# Mutating a nanobody against AF_0282

A glutamate on one strand of the target met the starting nanobody in several ways at once: through a salt bridge, a hydrogen bond to the binder's backbone, and side-chain packing. The target was the UPF0212 protein AF_0282 from Archaeoglobus fulgidus. All structures and binding changes here were computed predictions, not experimental observations.

Target sequence: MPDYLVVLQAAWIVRKARSVEDAMNIAVAEAGKKLNPDLDFVKIDVGDTACPKCNSPLKAVFMVAGVALVGLIFEMKVFNAKSPEHAAKIAKYEIGKRMPRIPLEVIEVAEIE

Starting nanobody: DVQLVESGGGLVQAGGSLRLSCAASGFTFSIRLMYWGRQAPGKGREWVSFISPLSSETAYASSVKGRFTISRDNAKNTLYLQMNNLKPEDTALYYCAKLSNLPGGPDEVSWGQGTQVTVSS

Predicted starting complex, target first:
Amino acid sequence: MPDYLVVLQAAWIVRKARSVEDAMNIAVAEAGKKLNPDLDFVKIDVGDTACPKCNSPLKAVFMVAGVALVGLIFEMKVFNAKSPEHAAKIAKYEIGKRMPRIPLEVIEVAEIE
Amino acid sequence: DVQLVESGGGLVQAGGSLRLSCAASGFTFSIRLMYWGRQAPGKGREWVSFISPLSSETAYASSVKGRFTISRDNAKNTLYLQMNNLKPEDTALYYCAKLSNLPGGPDEVSWGQGTQVTVSS
Repeated sequence: MPDYLVVLQAAWIVRKARSVEDAMNIAVAEAGKKLNPDLDFVKIDVGDTACPKCNSPLKAVFMVAGVALVGLIFEMKVFNAKSPEHAAKIAKYEIGKRMPRIPLEVIEVAEIE
Repeated sequence: DVQLVESGGGLVQAGGSLRLSCAASGFTFSIRLMYWGRQAPGKGREWVSFISPLSSETAYASSVKGRFTISRDNAKNTLYLQMNNLKPEDTALYYCAKLSNLPGGPDEVSWGQGTQVTVSS
């Protein structure tokens, strides 16, 4: 069975952010903390995201009055999945159960030998 | 509309180097896997390399592994292919691509126009 790379996105809320850079650092750290230690191999970074309805680009950080909305990108390897769809479900489940109130969207699945 | 515009091709002697660029627009580059492919004269298309959005995963065709390096700059919406130790068999039209995928479905591929690489003996 092949291995897959699953790319996911989430919108992360940071309260009391002091700057755009501060908001980005806090968001990555908070998300990483929720995935450690079991999913420490999942890569997380800030990036522009896509609107789920219209696929238009959304800015990676949008900040108003000290509250920031930060776009996060997750990359998770899923080993020995039955199909791309199965890999996507596994990744969404594993990350999602560690951040249960944060909507996750699967963006792309790629086979990786 | 999706646009992928390759540049940096040319004529180079065997053993030489080239760096290809692909300028992307019309989609959210930073969340997409990006691919390089090539088509030699009289042959079918061949995938060369891919890179994940955060560069945590890269892969190469066995014929180019160790010689080619894929990279990306998400701030510039640009994909790169560094080609070293070029051989005549690397002569091809090189193009970048992204998949137009929805989760769980067959992917469509968006291709660039391509940039010609010609490697002389």

Residues are numbered sequentially along each chain, without an antibody numbering scheme. That glutamate, target Glu108, lay against binder Arg32 and Leu33 in CDR1, the first binding loop. CDR2 covered target Leu5, Lys43, Glu75 and Lys77. Each new design was made from, and compared with, the best so far, called the working design.

## Ile31 to Ala and Ser52 to Thr

Mutating binder Ile31 to Ala and Ser52 to Thr gave a large predicted loss. Ile31 in CDR1 had rested on target Ile73 and Ile107, while Ser52 in CDR2 had hydrogen-bonded to target Glu75. The mutant could not be placed reliably. Lost hydrophobic contact or crowding by threonine's extra methyl group may have been responsible, and both mutations were dropped.

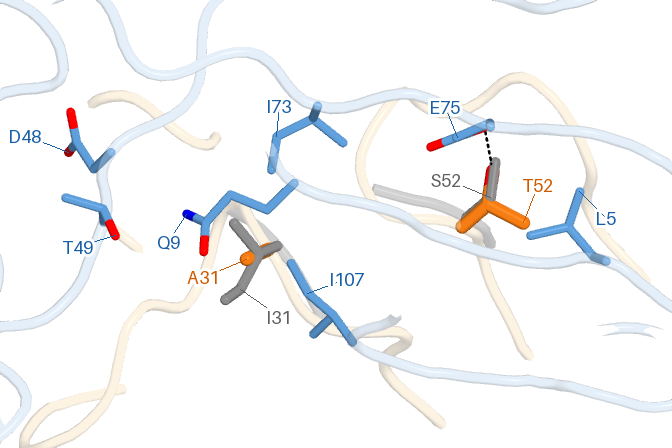
Binder Ile31 to Ala and Ser52 to Thr, with old side chains gray, new ones orange, and target residues, including Ile73, Glu75 and Ile107, blue. The close-ups each come from a single predicted structure, whose polar contacts are dashed; a bond that most other predictions lack is treated as absent in the text.

## Gly104 to Lys and Gly105 to Tyr

With CDR3 Gly104 changed to Lys and Gly105 to Tyr, the design ranked about the same. Gly104 had only grazed target Glu85, Gly105 had made no lasting contact, and neither new side chain settled against the target. The starting nanobody remained the working design.

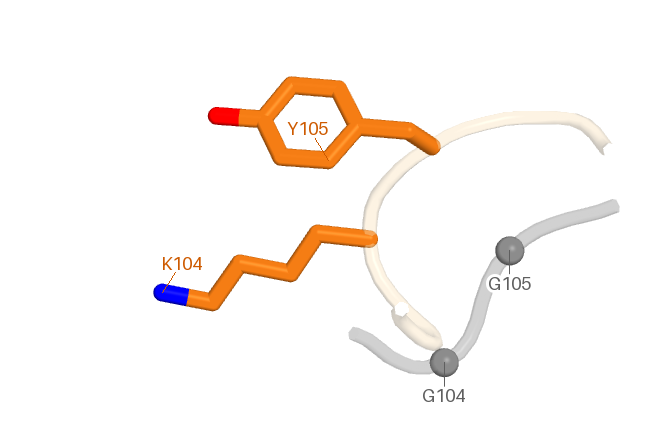
Binder Gly104 to Lys and Gly105 to Tyr, with the old binder overlaid on the new pose and no target residue near enough to draw.

## Leu33 to Ile

Changing binder Leu33 to Ile was computed to be favorable. Isoleucine preserved leucine's backbone hydrogen bond to target Glu108 and its packing against target Glu108 and Ala110, and it also reached target Val7. Branching closer to the backbone apparently suited this surface, although binder Leu54 lost a backbone hydrogen bond to target Lys43. Ile33 was carried forward.

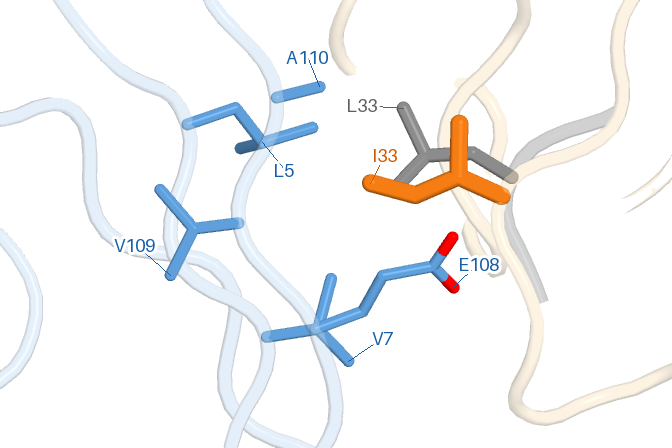
Binder Leu33 to Ile beside target Val7, Glu108 and Ala110.

## Phe50 to Asn

Replacing CDR2 Phe50 with Asn was predicted to destabilize the complex. The ring had lain against target Ala110 and Ile112, whereas asparagine found no stable partner, and binder Ile33 lost contact with target Val7. A short polar amide was probably a poor match for this nonpolar patch, so Phe50 stayed.

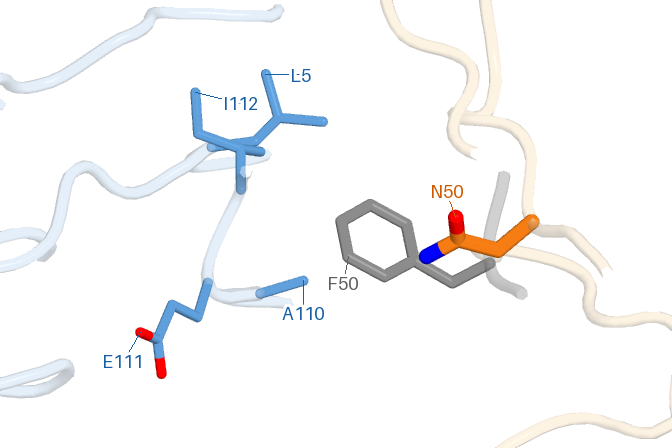
Binder Phe50 to Asn with target Leu5, Ala110 and Ile112.

## Ile33 to Phe

The design with binder Ile33 mutated to Phe ranked worse. The ring added contact with target Leu5, but target Glu108 lost both its hydrogen bond to this residue's backbone and its salt bridge with binder Arg32. The extra bulk may have displaced CDR1. Isoleucine was retained.

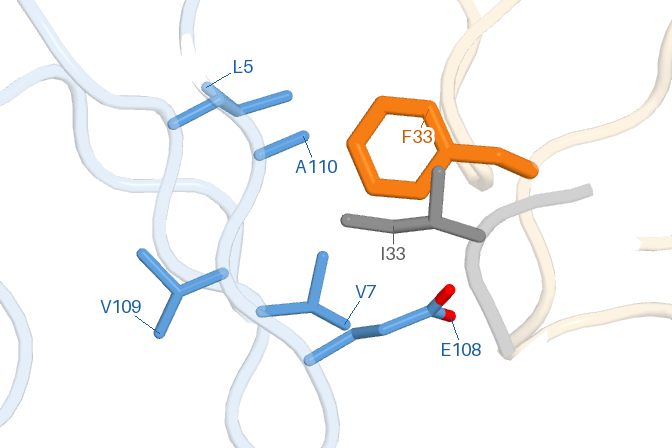
Binder Ile33 to Phe among target Leu5, Val7, Glu108 and Ala110.

## Glu57 to Ile

Mutation of CDR2 Glu57 to Ile was expected to help. Glutamate had formed a salt bridge with target Lys77 while touching target Leu5 and Ile112. Isoleucine packed against Leu5 and Lys77, and binder Ser52 also gained contact with Leu5. Stripping water from a charge is costly, which may explain why a hydrocarbon did better despite the lost salt bridge. Ile57 joined the working design.

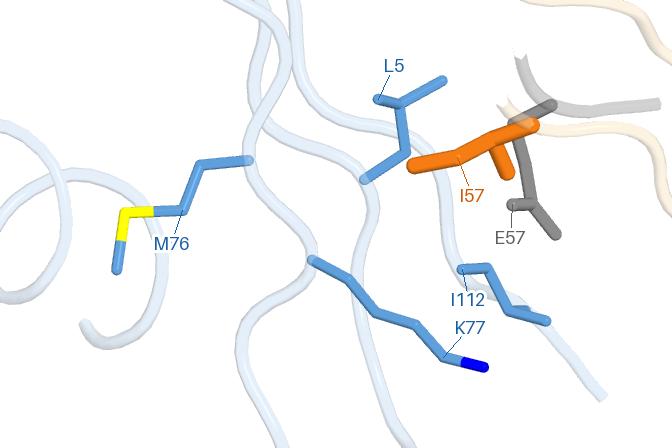
Binder Glu57 to Ile near target Leu5, Lys77 and Ile112.

## Thr28 to Lys and Gly104 to Tyr

Together, binder Thr28 to Lys and Gly104 to Tyr were computed to be highly unfavorable. Threonine in CDR1 had leaned on target Asp48, but lysine only brushed target Thr49. Tyrosine reached target Pro84, Glu85 and Ala88, while binder Phe50 and Leu54 lost contact with target Ile112 and Ile44, respectively. The new patch may have come at the expense of the old, but neither mutation could be blamed alone. Both were discarded.

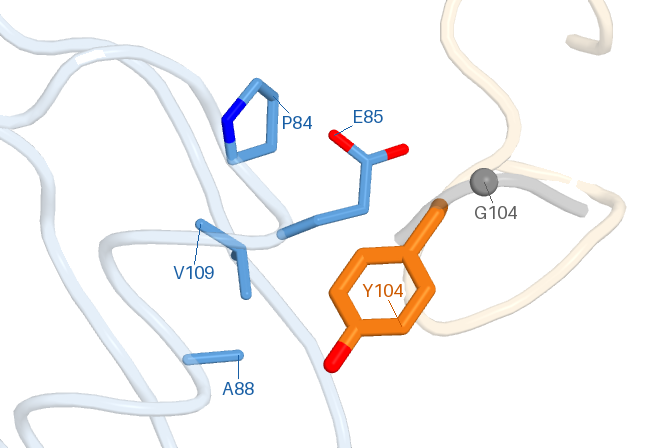
Binder Gly104 to Tyr with target Pro84, Glu85 and Ala88.

## Arg32 to Lys and Pro103 to Val

Binder Arg32 to Lys with Pro103 to Val left predicted binding essentially unchanged. Lysine maintained the salt bridge to target Glu108, suggesting that either positive side chain could serve. In CDR3, proline's faint contact with target Val106 gave way to valine packing against target Glu85. New hydrogen bonds from binder Ser30 and Ser100 brought no evident advantage, and the pair was not adopted.

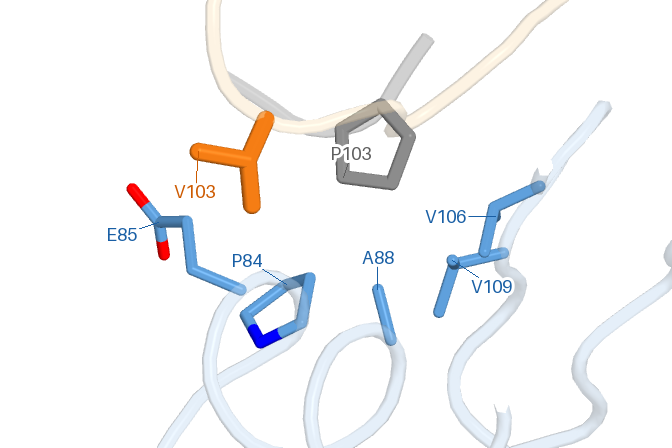
Binder Pro103 to Val near target Glu85 and Val106.

## Ile33 to Lys and Leu54 to Lys

Mutating both binder Ile33 and Leu54 to Lys was expected to hurt severely. Ile33 had contacted target Leu5, Val7 and Glu108, and Leu54 had nestled among target Lys43, Ile44, Asp45, Ile73 and Glu75. No dependable model of the complex emerged. Charges probably fitted these packed positions poorly despite the acidic neighbors, though their separate effects were unknown. Neither was kept.

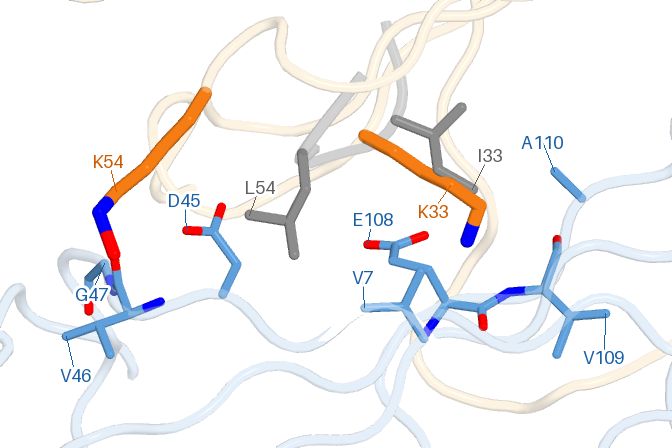
Binder Ile33 to Lys and Leu54 to Lys with target Val7, Asp45 and Glu108.

## Arg32 to His and Leu99 to Arg

Binder Arg32 to His combined with Leu99 to Arg produced a slight predicted gain. Histidine gave up the salt bridge and made only marginal contact with target Glu108, as did both leucine and arginine at CDR3 position 99. The contacts did not explain the gain. Both mutations entered the working design.

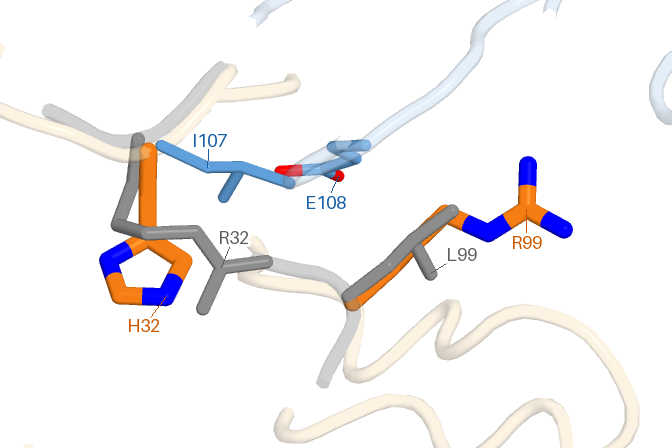
Binder Arg32 to His and Leu99 to Arg beside target Ile107 and Glu108.

## Ile57 to Lys

Changing binder Ile57 to Lys was computed to be unfavorable. Lysine left target Leu5 and Lys77 for contact with target Ile112 and a salt bridge to target Glu113, while binder Ile33 and Phe50 lost some packing. As with glutamate here, an ion pair seemed worth less than a good nonpolar fit. Ile57 stayed.

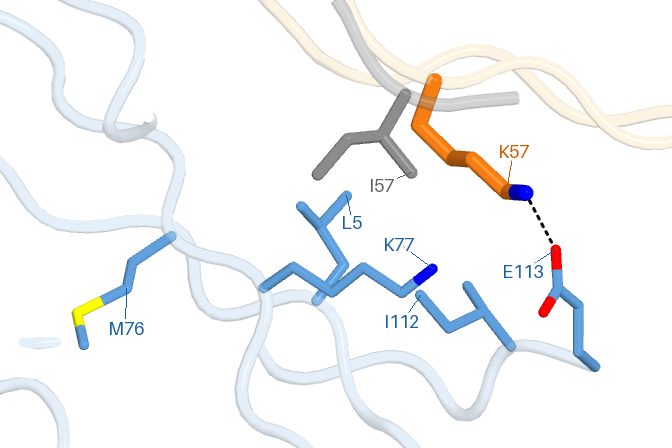
Binder Ile57 to Lys with target Leu5, Lys77, Ile112 and Glu113.

## Ile33 to His

With binder Ile33 mutated to His, the design ranked far worse. Isoleucine had covered target Leu5 and Val7 and held target Glu108 through its backbone, whereas the mutant's placement was too uncertain to assign contacts. A polar ring plausibly had unsuitable shape and chemistry for this spot, and it was rejected.

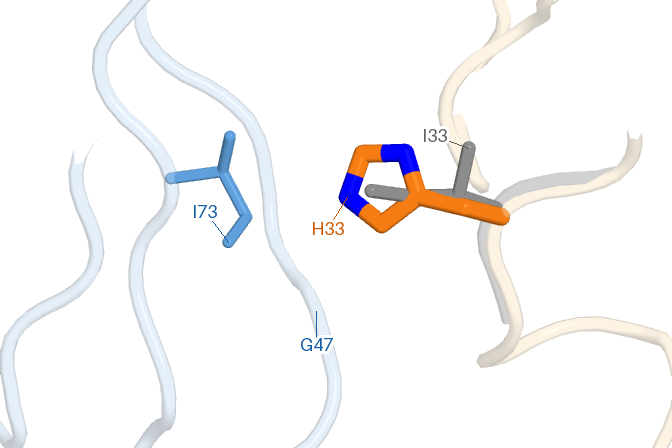
Binder Ile33 to His, with the old binder overlaid on the new pose and target Gly47 and Ile73 drawn.

## Phe50 to Met

Substituting Met for binder Phe50 was computed to be roughly neutral. Phenylalanine had spanned target Leu5, Ala110, Glu111 and Ile112, while methionine retained only Ile112. Binder Ile57 also lost packing, but CDR1 gained contacts, including a hydrogen bond from His32 to target Glu108. These gains and methionine's nonpolar character may have compensated. The working design kept Phe50.

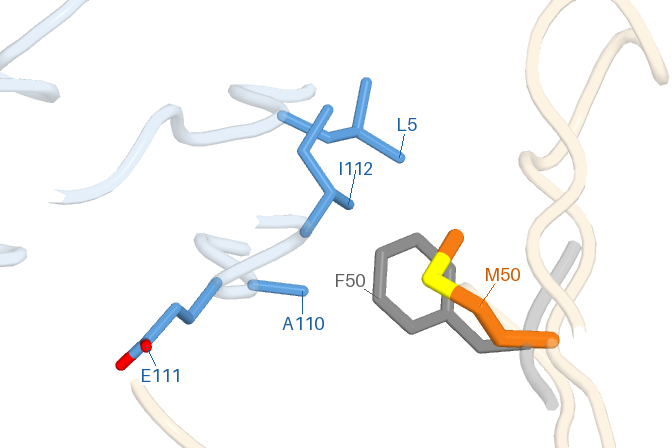
Binder Phe50 to Met beside target Leu5, Ala110, Glu111 and Ile112.

## Arg99 to Leu

Returning binder Arg99 to Leu was predicted to destabilize the complex greatly. Either residue merely grazed target Glu108, so direct contacts offered little explanation, although binder Phe50 lost its hold on target Ile112. With His32 present, this reversal left neither position 32 nor 99 with a firm positive charge. Longer-range attraction to Glu108 may therefore have mattered. Arg99 was retained.

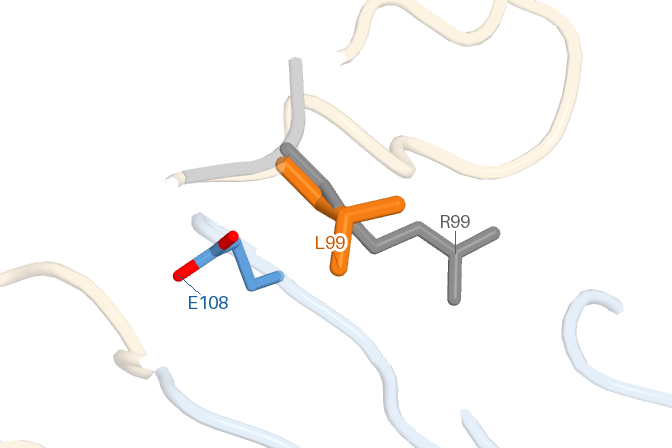
Binder Arg99 to Leu near target Glu108.

## Ile33 to Val and Arg99 to Leu

Pairing binder Ile33 to Val with Arg99 to Leu brought a large predicted loss. The smaller valine kept the backbone hydrogen bond to target Glu108 but no longer reached target Leu5 or Val7, and position 99 remained at the fringe of Glu108. Because Leu99 alone had already ranked far worse, valine's share was unclear. Neither mutation was carried forward.

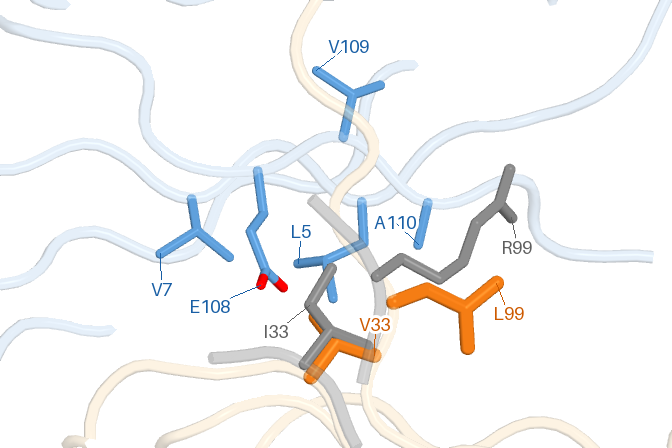
Binder Ile33 to Val and Arg99 to Leu with target Leu5, Val7 and Glu108.

## The final design and what the predictions favored

The best design carried Arg32 to His, Leu33 to Ile, Glu57 to Ile and Leu99 to Arg. It ranked far better than the start, and its interface was modelled with moderate confidence.

Final sequence: DVQLVESGGGLVQAGGSLRLSCAASGFTFSIHIMYWGRQAPGKGREWVSFISPLSSITAYASSVKGRFTISRDNAKNTLYLQMNNLKPEDTALYYCAKRSNLPGGPDEVSWGQGTQVTVSS

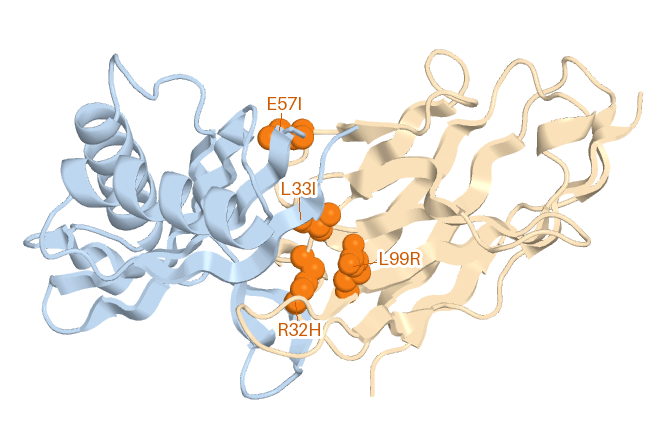
The whole final complex, with the target pale blue, the binder pale orange, and side chains that differ from the start as orange spheres.

The predictions favored nonpolar binder residues over target Leu5, Val7, Ala110 and Ile112: isoleucine at 33, with its backbone bonded to target Glu108, phenylalanine or methionine at 50, and isoleucine at 57. They also appeared to favor a positive charge near Glu108, supplied from binder position 32 or 99. Binder Ile31 and Leu54 covered target Ile73, while Ser52, Ser56 and the Leu54 backbone hydrogen-bonded to target Glu75, though none of these was mutated alone.

The choices to avoid, by these predictions, were rings at binder position 33, a short polar residue at 50, and a charge at 57. Added contacts from CDR3 positions 103 and 104 brought no computed benefit in the combinations tried.